# A nanobody at the helix and loop surface of an HTH protein

A surface that mixes charged side chains, small hydrophobic patches and exposed backbone poses a difficult problem: a binder must cover the nonpolar parts while compensating the polar groups for the water they lose. Here the surface belonged to an HTH cro/C1-type domain-containing protein from Actinomycetes, and the binder was a 124-residue nanobody. Nothing was measured; all structures and outcomes were computed predictions.

Target sequence: MSPVRRGKELPIHNRLQVLRVERGLTRVQLAEAVEVNPQTIGALERGDHYPSLDLAFRICEVFGLPVEAVFSRTPFQPLSTQVYGQSKGES

Starting nanobody: QVQLQESGGGLVQAGGSLRLSCTTSGFTSRPLYMSWFRQAPGEEREFVGEILIKVDNTRYADSVKGRFTISRDNAKNTFYLQMNSLKTEDTAVYYCARSRGSATYYGLEYYDPWGQGTQVTVSS

Co-folded model of the target and the binder:
């Protein structure tokens, strides 16, 4: 499927790289767990490609998170900010 | 319907080792994770570790990292928790759980059945 530049106007932000690295998974390992090519994982992380709904759910199952915690129309806060008040407003 | 049965608990001296088993039956489609949890009396359930089955990727709680190892037997529907260098604070009921997803920060509701648990008591 050829990539479309739709994401430039209405981006979907993701935490894929952060979550994957925190978990100690390579792109190959995540790709195997969700049954796609490793290049697909890389493209998703960079925002060059967006996942199908089904793929998004399979990815979220790896991390044990709802879709909105992994993919969002709004930018994500760093995981360290879950300690409320820490570094808020410094980015 | 998946059923989980833990075994291998018991009394062990501090510094010793114990191997827990988690046997699954009533197999359905592939589980994504198998996980170990523990609960001491009066305390909240604590994540111990998990294995992402397709890639044998393991993750452990900081309190047990380097001392506990999760493995599986490919010929059986059995997962193991090898516990070494046991401490009295490891005393708890240990549970295995199958999940469609990881036990990261907020994944506990994704756990299907819990096993009955197996008691591990570490004496000084």
């Amino acid at each position: 499927m050829s990539p479309v530049r739709r994401g430039k106007e209405l981006p979907i932000h993701n935490r894929l790289q952060v979550l994957r690295v925190e978990r100690g998974l390579t792109r190959v390992q995540l790709a195997e767990a969700v049954e796609v090519n490793p290049q697909t994982i890389g493209a998703l992380e960079r925002g060059d490609h967006y996942p199908s709904l089904d793929l998004a759910f399979r990815i979220c199952e790896v991390f044990g998170l709802p879709v909105e915690a992994v993919f969002s129309r709004t930018p994500f806060q760093p995981l360290s900010t879950q300690v409320y008040g820490q570094s808020k407003g410094e980015s | 319907q998946v059923q989980l049965q833990e075994s291998g608990g018991g009394l062990v001296q501090a510094g010793g080792s114990l191997r827990l088993s988690c046997t699954t039956s009533g197999f359905t489609s592939r589980p994504l994770y198998m996980s170990w949890f523990r609960q001491a009396p009066g305390e909240e359930r604590e994540f111990v570790g998990e294995i992402l089955i397709k890639v044998d990727n393991t993750r452990y709680a900081d309190s047990v990292k380097g001392r506990f190892t999760i493995s599986r037997d490919n010929a059986k529907n059995t997962f193991y928790l090898q516990m070494n260098s046991l401490k009295t604070e490891d005393t708890a009921v240990y549970y295995c759980a199958r999940s469609r997803g990881s036990a990261t920060y907020y994944g506990l509701e994704y756990y299907d059945p819990w096993g009955q648990g197996t008691q591990v008591t570490v004496s000084s």

Numbering ran sequentially along each chain, without an antibody scheme. A script chose the swaps, making each mutant from the best design so far, called the parent sequence.

## CDR3 and the acidic residues

The swap Y106N replaced a CDR3 tyrosine that grazed target G64. Binding was predicted to be on par with the parent sequence. Asparagine also only grazed that glycine, and a new salt bridge from binder R100 to target E61 brought no evident benefit.

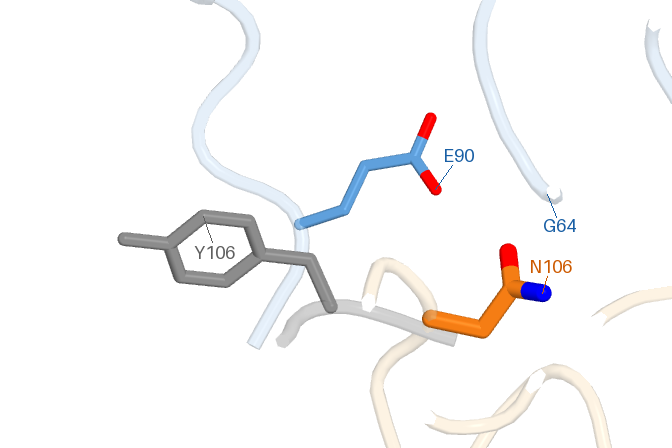
Y106N near target G64 and E90, with the old binder laid onto the new pose, the old side chain gray, the new one orange and target residues blue. Only one of the repeated predictions is pictured each time, with dashes for its possible hydrogen bonds; the text follows the consensus of the predictions, so the two can differ.

G101K added a side chain where CDR3 lightly touched target E61. The prediction classed it as affinity-neutral. Lysine lay against the glutamate without forming a salt bridge, and binder Y106 met target L65.

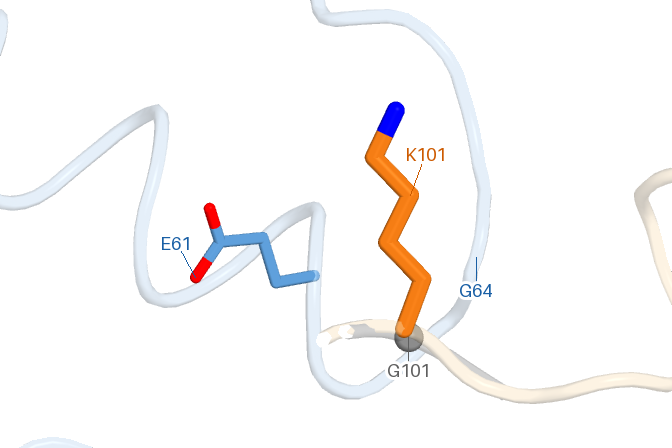
G101K beside target E61 and G64.

K54R exchanged the CDR2 lysine that paired with target E35. Modelled binding was essentially unchanged. Arginine kept the salt bridge and leaned on target A33, while binder R30 also paired with target E35. Either cation seemed adequate here.

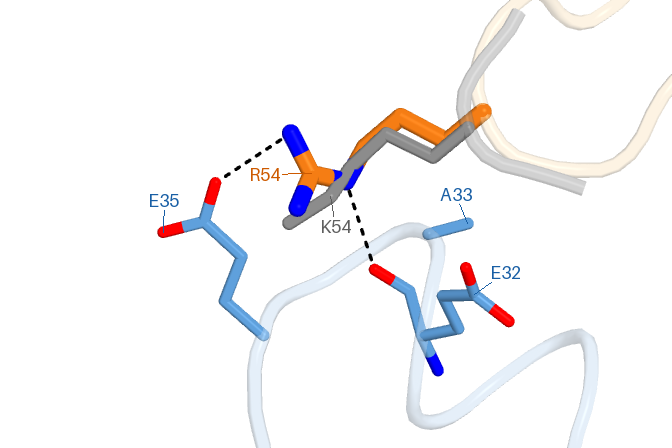
K54R with target E32, A33 and E35.

## Around target R23 and L25

K54Y and S102Q together altered that lysine and a CDR3 serine, which hydrogen-bonded to target R23 and, backbone to backbone, to target E61. Predicted affinity turned out far lower. No reliable pose emerged. Losing the charge pair or crowding the serine's site could each have been responsible.

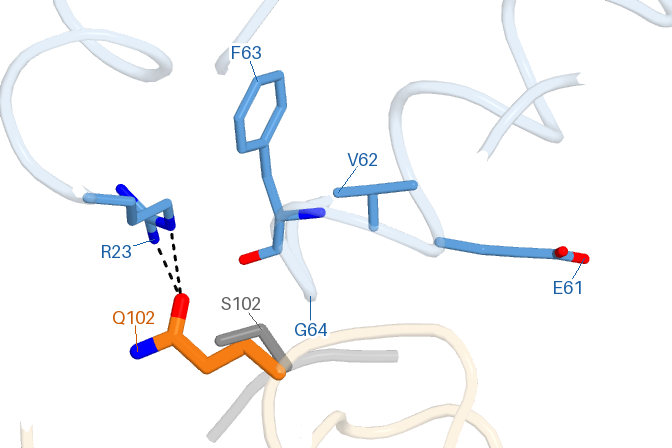
S102Q among target R23 and E61 to G64.

Y33G came with G107D. The CDR1 tyrosine lay against target R23 and V62, hydrogen-bonding to the former and to the backbone of the latter; binder G107 had no stable contact. The computed outcome was a large loss, with no dependable placement of the nanobody. Removal of the ring was the likelier cause, though it was not tested alone.

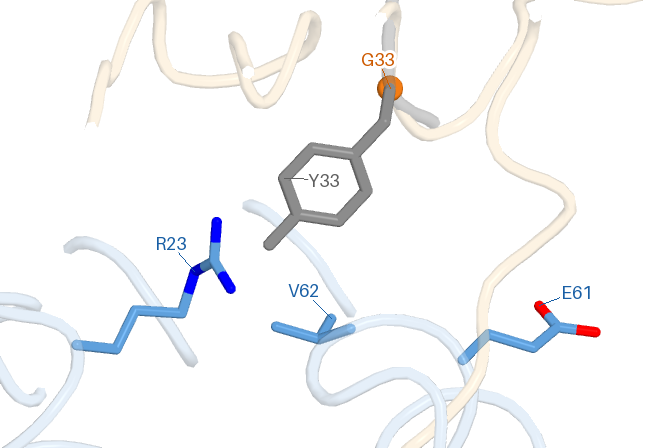
Y33G laid onto the earlier pose, with target R23, E61 and V62.

L52S changed a CDR2 leucine that rested on target L25 and A33. The prediction was a severe loss of affinity, and the binding geometry became uncertain. A small, polar serine presumably could not cover this hydrophobic patch.

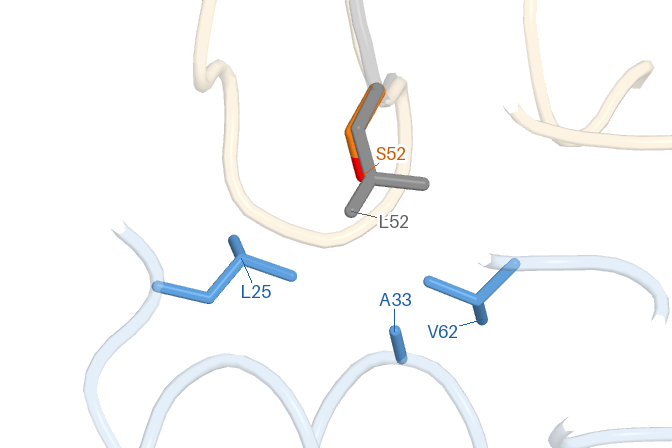
L52S laid onto the earlier pose, with target L25, A33 and V62.

Y33M and S102D replaced two hydrogen-bond partners of target R23. This mutant was expected to bind more weakly than the parent sequence. The pose shifted, and both new residues merely brushed the target. Binder A103 now reached target C60 and binder Y110 bonded to the backbone of target E61, apparently too little compensation for the lost bonds.

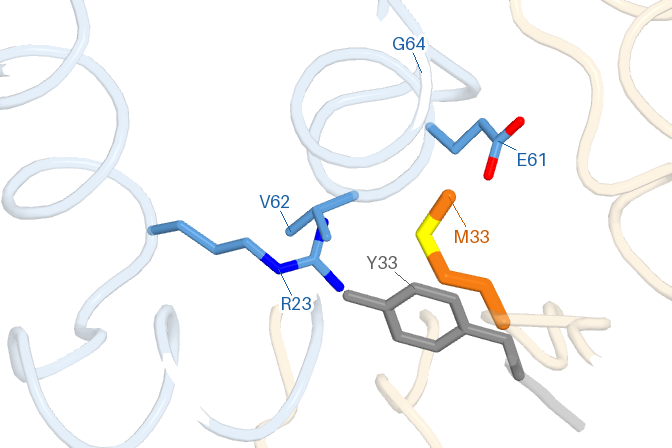
Y33M with target R23, E61, V62 and G64.

Y33D and N57T altered the same tyrosine and a CDR2 asparagine lying against target L25. The pair was classed as strongly affinity-reducing in the prediction, which yielded no trustworthy pose. Aspartate might have complemented target R23 in charge, but it lacked the ring's reach and surface; the threonine may also have contributed.

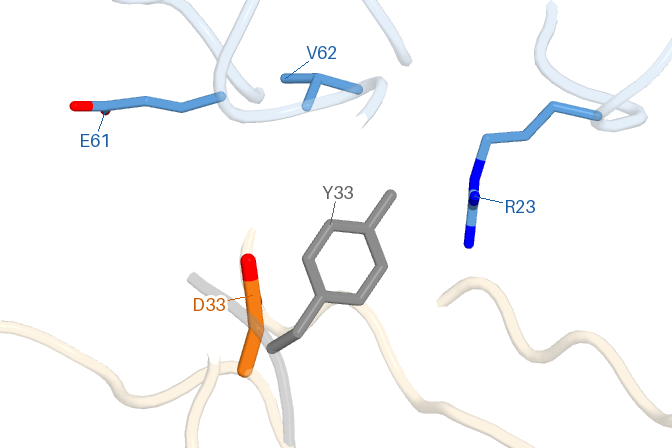
Y33D laid onto the earlier pose, with target R23, E61 and V62.

N57S, on its own, shortened that neighbour of target L25. The mutant showed reduced binding in the model. Serine only skimmed target G24, L25 and Q29, while binder Y33 lost its hold on target R23 and binder L32 its packing against target V62. The asparagine therefore seemed to help seat CDR1 as well.

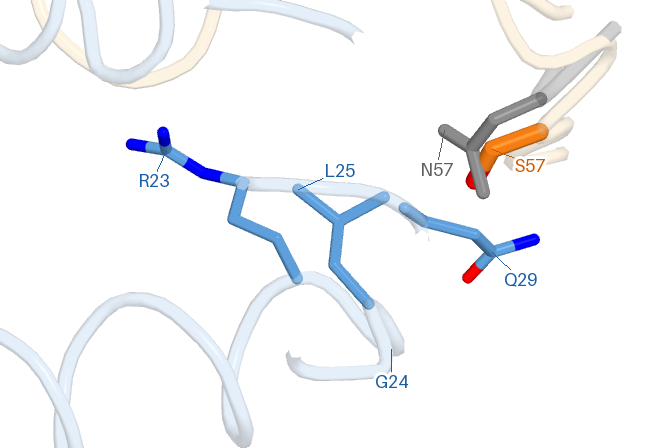
N57S with target R23, G24, L25 and Q29.

## CDR3 along target E61 to P66

A103W enlarged a CDR3 residue with no persistent target contact. Predicted engagement of the target stayed about the same. Tryptophan found no steady partner either. Binder R30 and R100 gained salt bridges to target E35 and E61, respectively, and binder T104 bonded to the backbone of target G64, all without clear benefit.

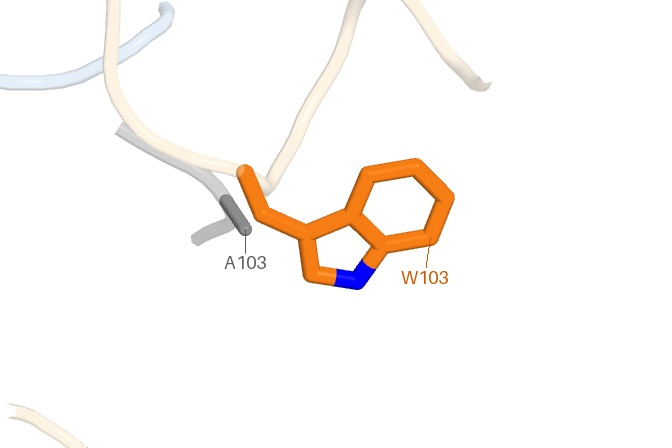
A103W, with no target residue near enough to be drawn.

A103Y and T104N changed that alanine and the adjacent threonine, which brushed target F63. The predicted outcome was a gain of affinity, and the mutant became the parent sequence. Tyrosine made no lasting contact, asparagine grazed target G64, and binder R100 paired with target E61. That bridge had also appeared in neutral mutants, so the contacts did not explain the gain, and neither swap could be credited alone.

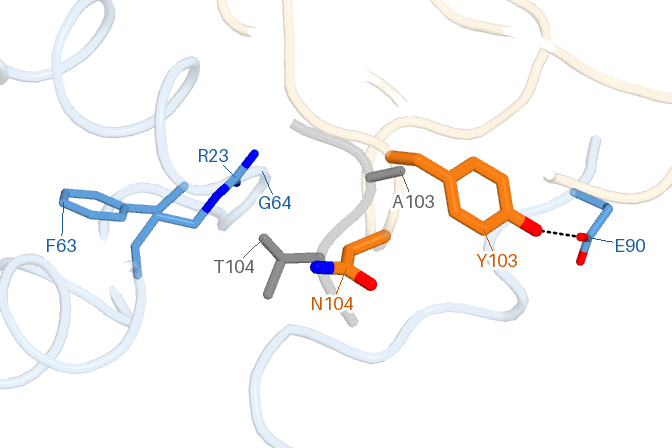
T104N and A103Y with target R23, F63, G64 and E90.

S102G removed the side chain of the serine that bonded to target R23 and E61 and now also lay against target F63. Binding was predicted to be weaker than that of the new parent sequence. Glycine kept only the backbone bond to target E61, suggesting that the serine side chain mattered in this setting.

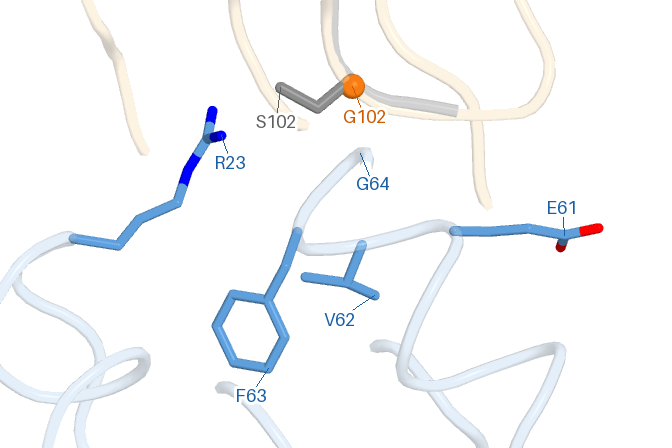
S102G with target R23 and E61 to G64.

G101V replaced the glycine that skimmed target E61. Modelled affinity rose, and the swap was carried forward. Valine packed against the glutamate, binder N104 bonded to the backbone of target F63, and binder N104 and Y106 both met target L65. Lysine had also reached the glutamate without benefit, albeit in an earlier parent sequence, so the branched valine may have helped by restricting the loop's shape.

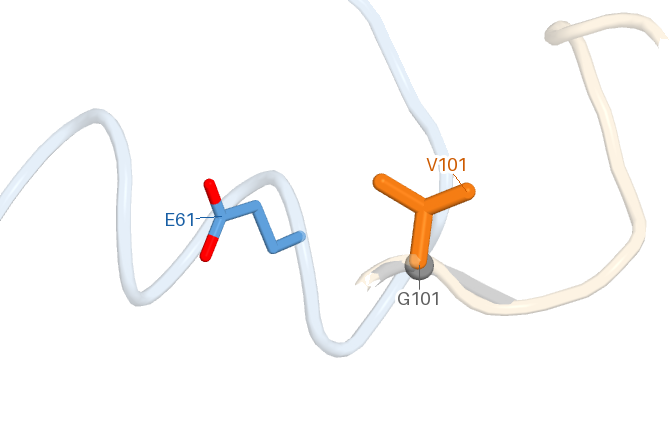
G101V beside target E61.

## The helical face and its adjoining loops

V55L lengthened a CDR2 side chain resting on target Q29 and E32. The mutant showed reduced binding in the prediction. Leucine kept both contacts, but binder L52 came away from target L25 and A33, as though the extra bulk had propped the loop off the patch.

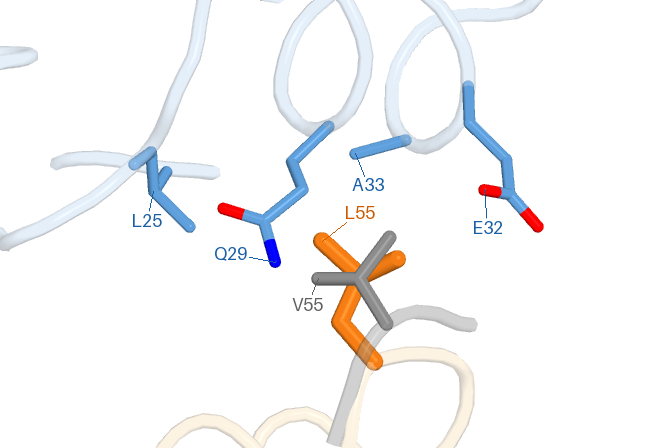
V55L with target L25, Q29, E32 and A33.

Y33R, alone, replaced the tyrosine that spanned target R23 and V62. Computed affinity turned out far lower, with no credible pose. Arginine probably sacrificed the aromatic packing while bringing a like charge close to target R23.

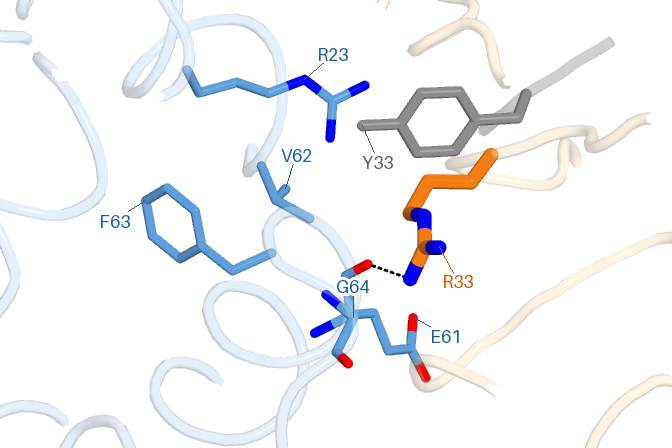
Y33R with target R23 and E61 to G64.

V55L was then combined with R100H, changing the valine on target Q29 and E32 and the arginine paired with target E61. The result was a predicted loss. Histidine touched the glutamate without a salt bridge, and binder L52 again lost its packing, although binder K54 gained a bond to the backbone of target E32. Since V55L alone had been unfavourable, the histidine's share remained unclear.

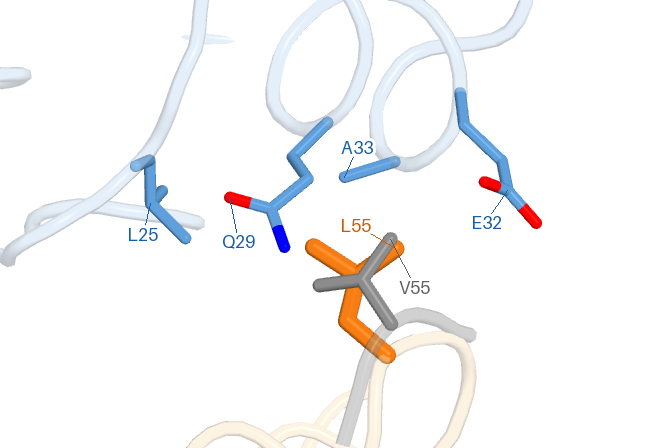
V55L in the double mutant, with target L25, Q29, E32 and A33.

S102G recurred in the parent sequence that now carried V101, where the serine still contacted target R23, E61 and F63. The prediction was little change in affinity, and serine was retained. Glycine again kept only the backbone bond, while binder K54 gained contact with target A33. Perhaps the neighbouring valine had made the loop less dependent on serine.

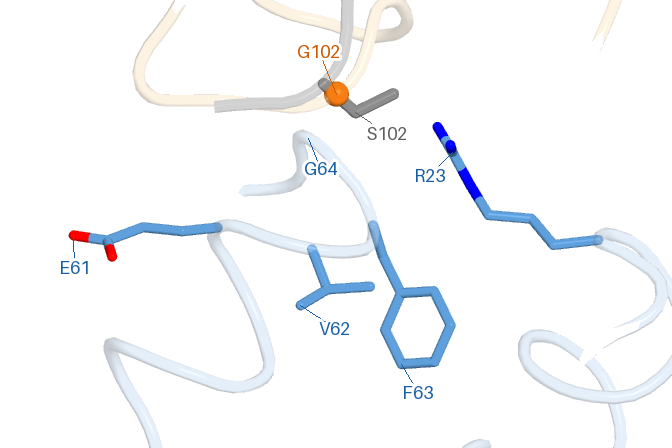
S102G among target R23, E61, V62, F63 and G64.

K54H and N104F replaced the lysine paired with target E35 and the asparagine that bonded to the backbone of target F63 and lay against target G64 and L65. Binding was expected to be far weaker than that of the parent sequence, and no pose could be assigned with confidence. A mostly uncharged histidine and a bulky phenylalanine could each have disrupted a polar contact.

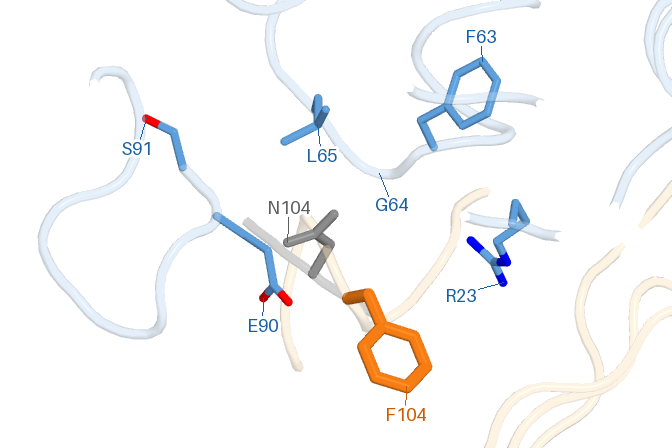
N104F laid onto the earlier pose, with target residues including R23, F63, G64 and L65.

## The interface as a whole

The best design carried G101V, A103Y and T104N, and was predicted to bind far better than the starting nanobody, with a confidently modelled interface.

Final sequence: QVQLQESGGGLVQAGGSLRLSCTTSGFTSRPLYMSWFRQAPGEEREFVGEILIKVDNTRYADSVKGRFTISRDNAKNTFYLQMNSLKTEDTAVYYCARSRVSYNYYGLEYYDPWGQGTQVTVSS

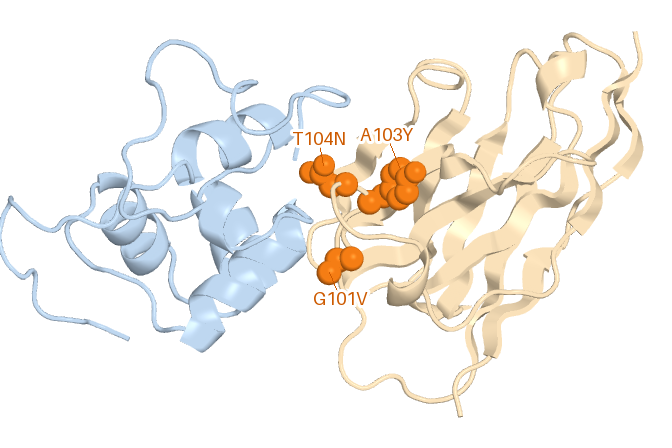
The final complex, with the target pale blue, the binder pale orange and side chains that differ from the start as orange spheres.

The predictions favoured a binder that surrounded target R23 with an aromatic hydrogen-bonding residue, Y33, an acid, E50 (never varied), and a small residue, S102. In CDR2 they favoured hydrophobic L52 over target L25 and A33, supported by compact V55 and by N57, with lysine or arginine at position 54 facing target E35. In CDR3, the preferred design placed R100 and V101 against target E61, while binder N104, Y105 and Y106 hydrogen-bonded along the target backbone from F63 to L65.

The predictions argued against serine at binder positions 52 and 57, leucine at 55, and replacing Y33. Double mutants that removed the cation at 54 or enlarged residue 102 also fared poorly, although those swaps were never isolated. Extra salt bridges alone did not raise predicted affinity; what the models appeared to favour was a closely fitted CDR3 that left the packing of CDR1 and CDR2 intact.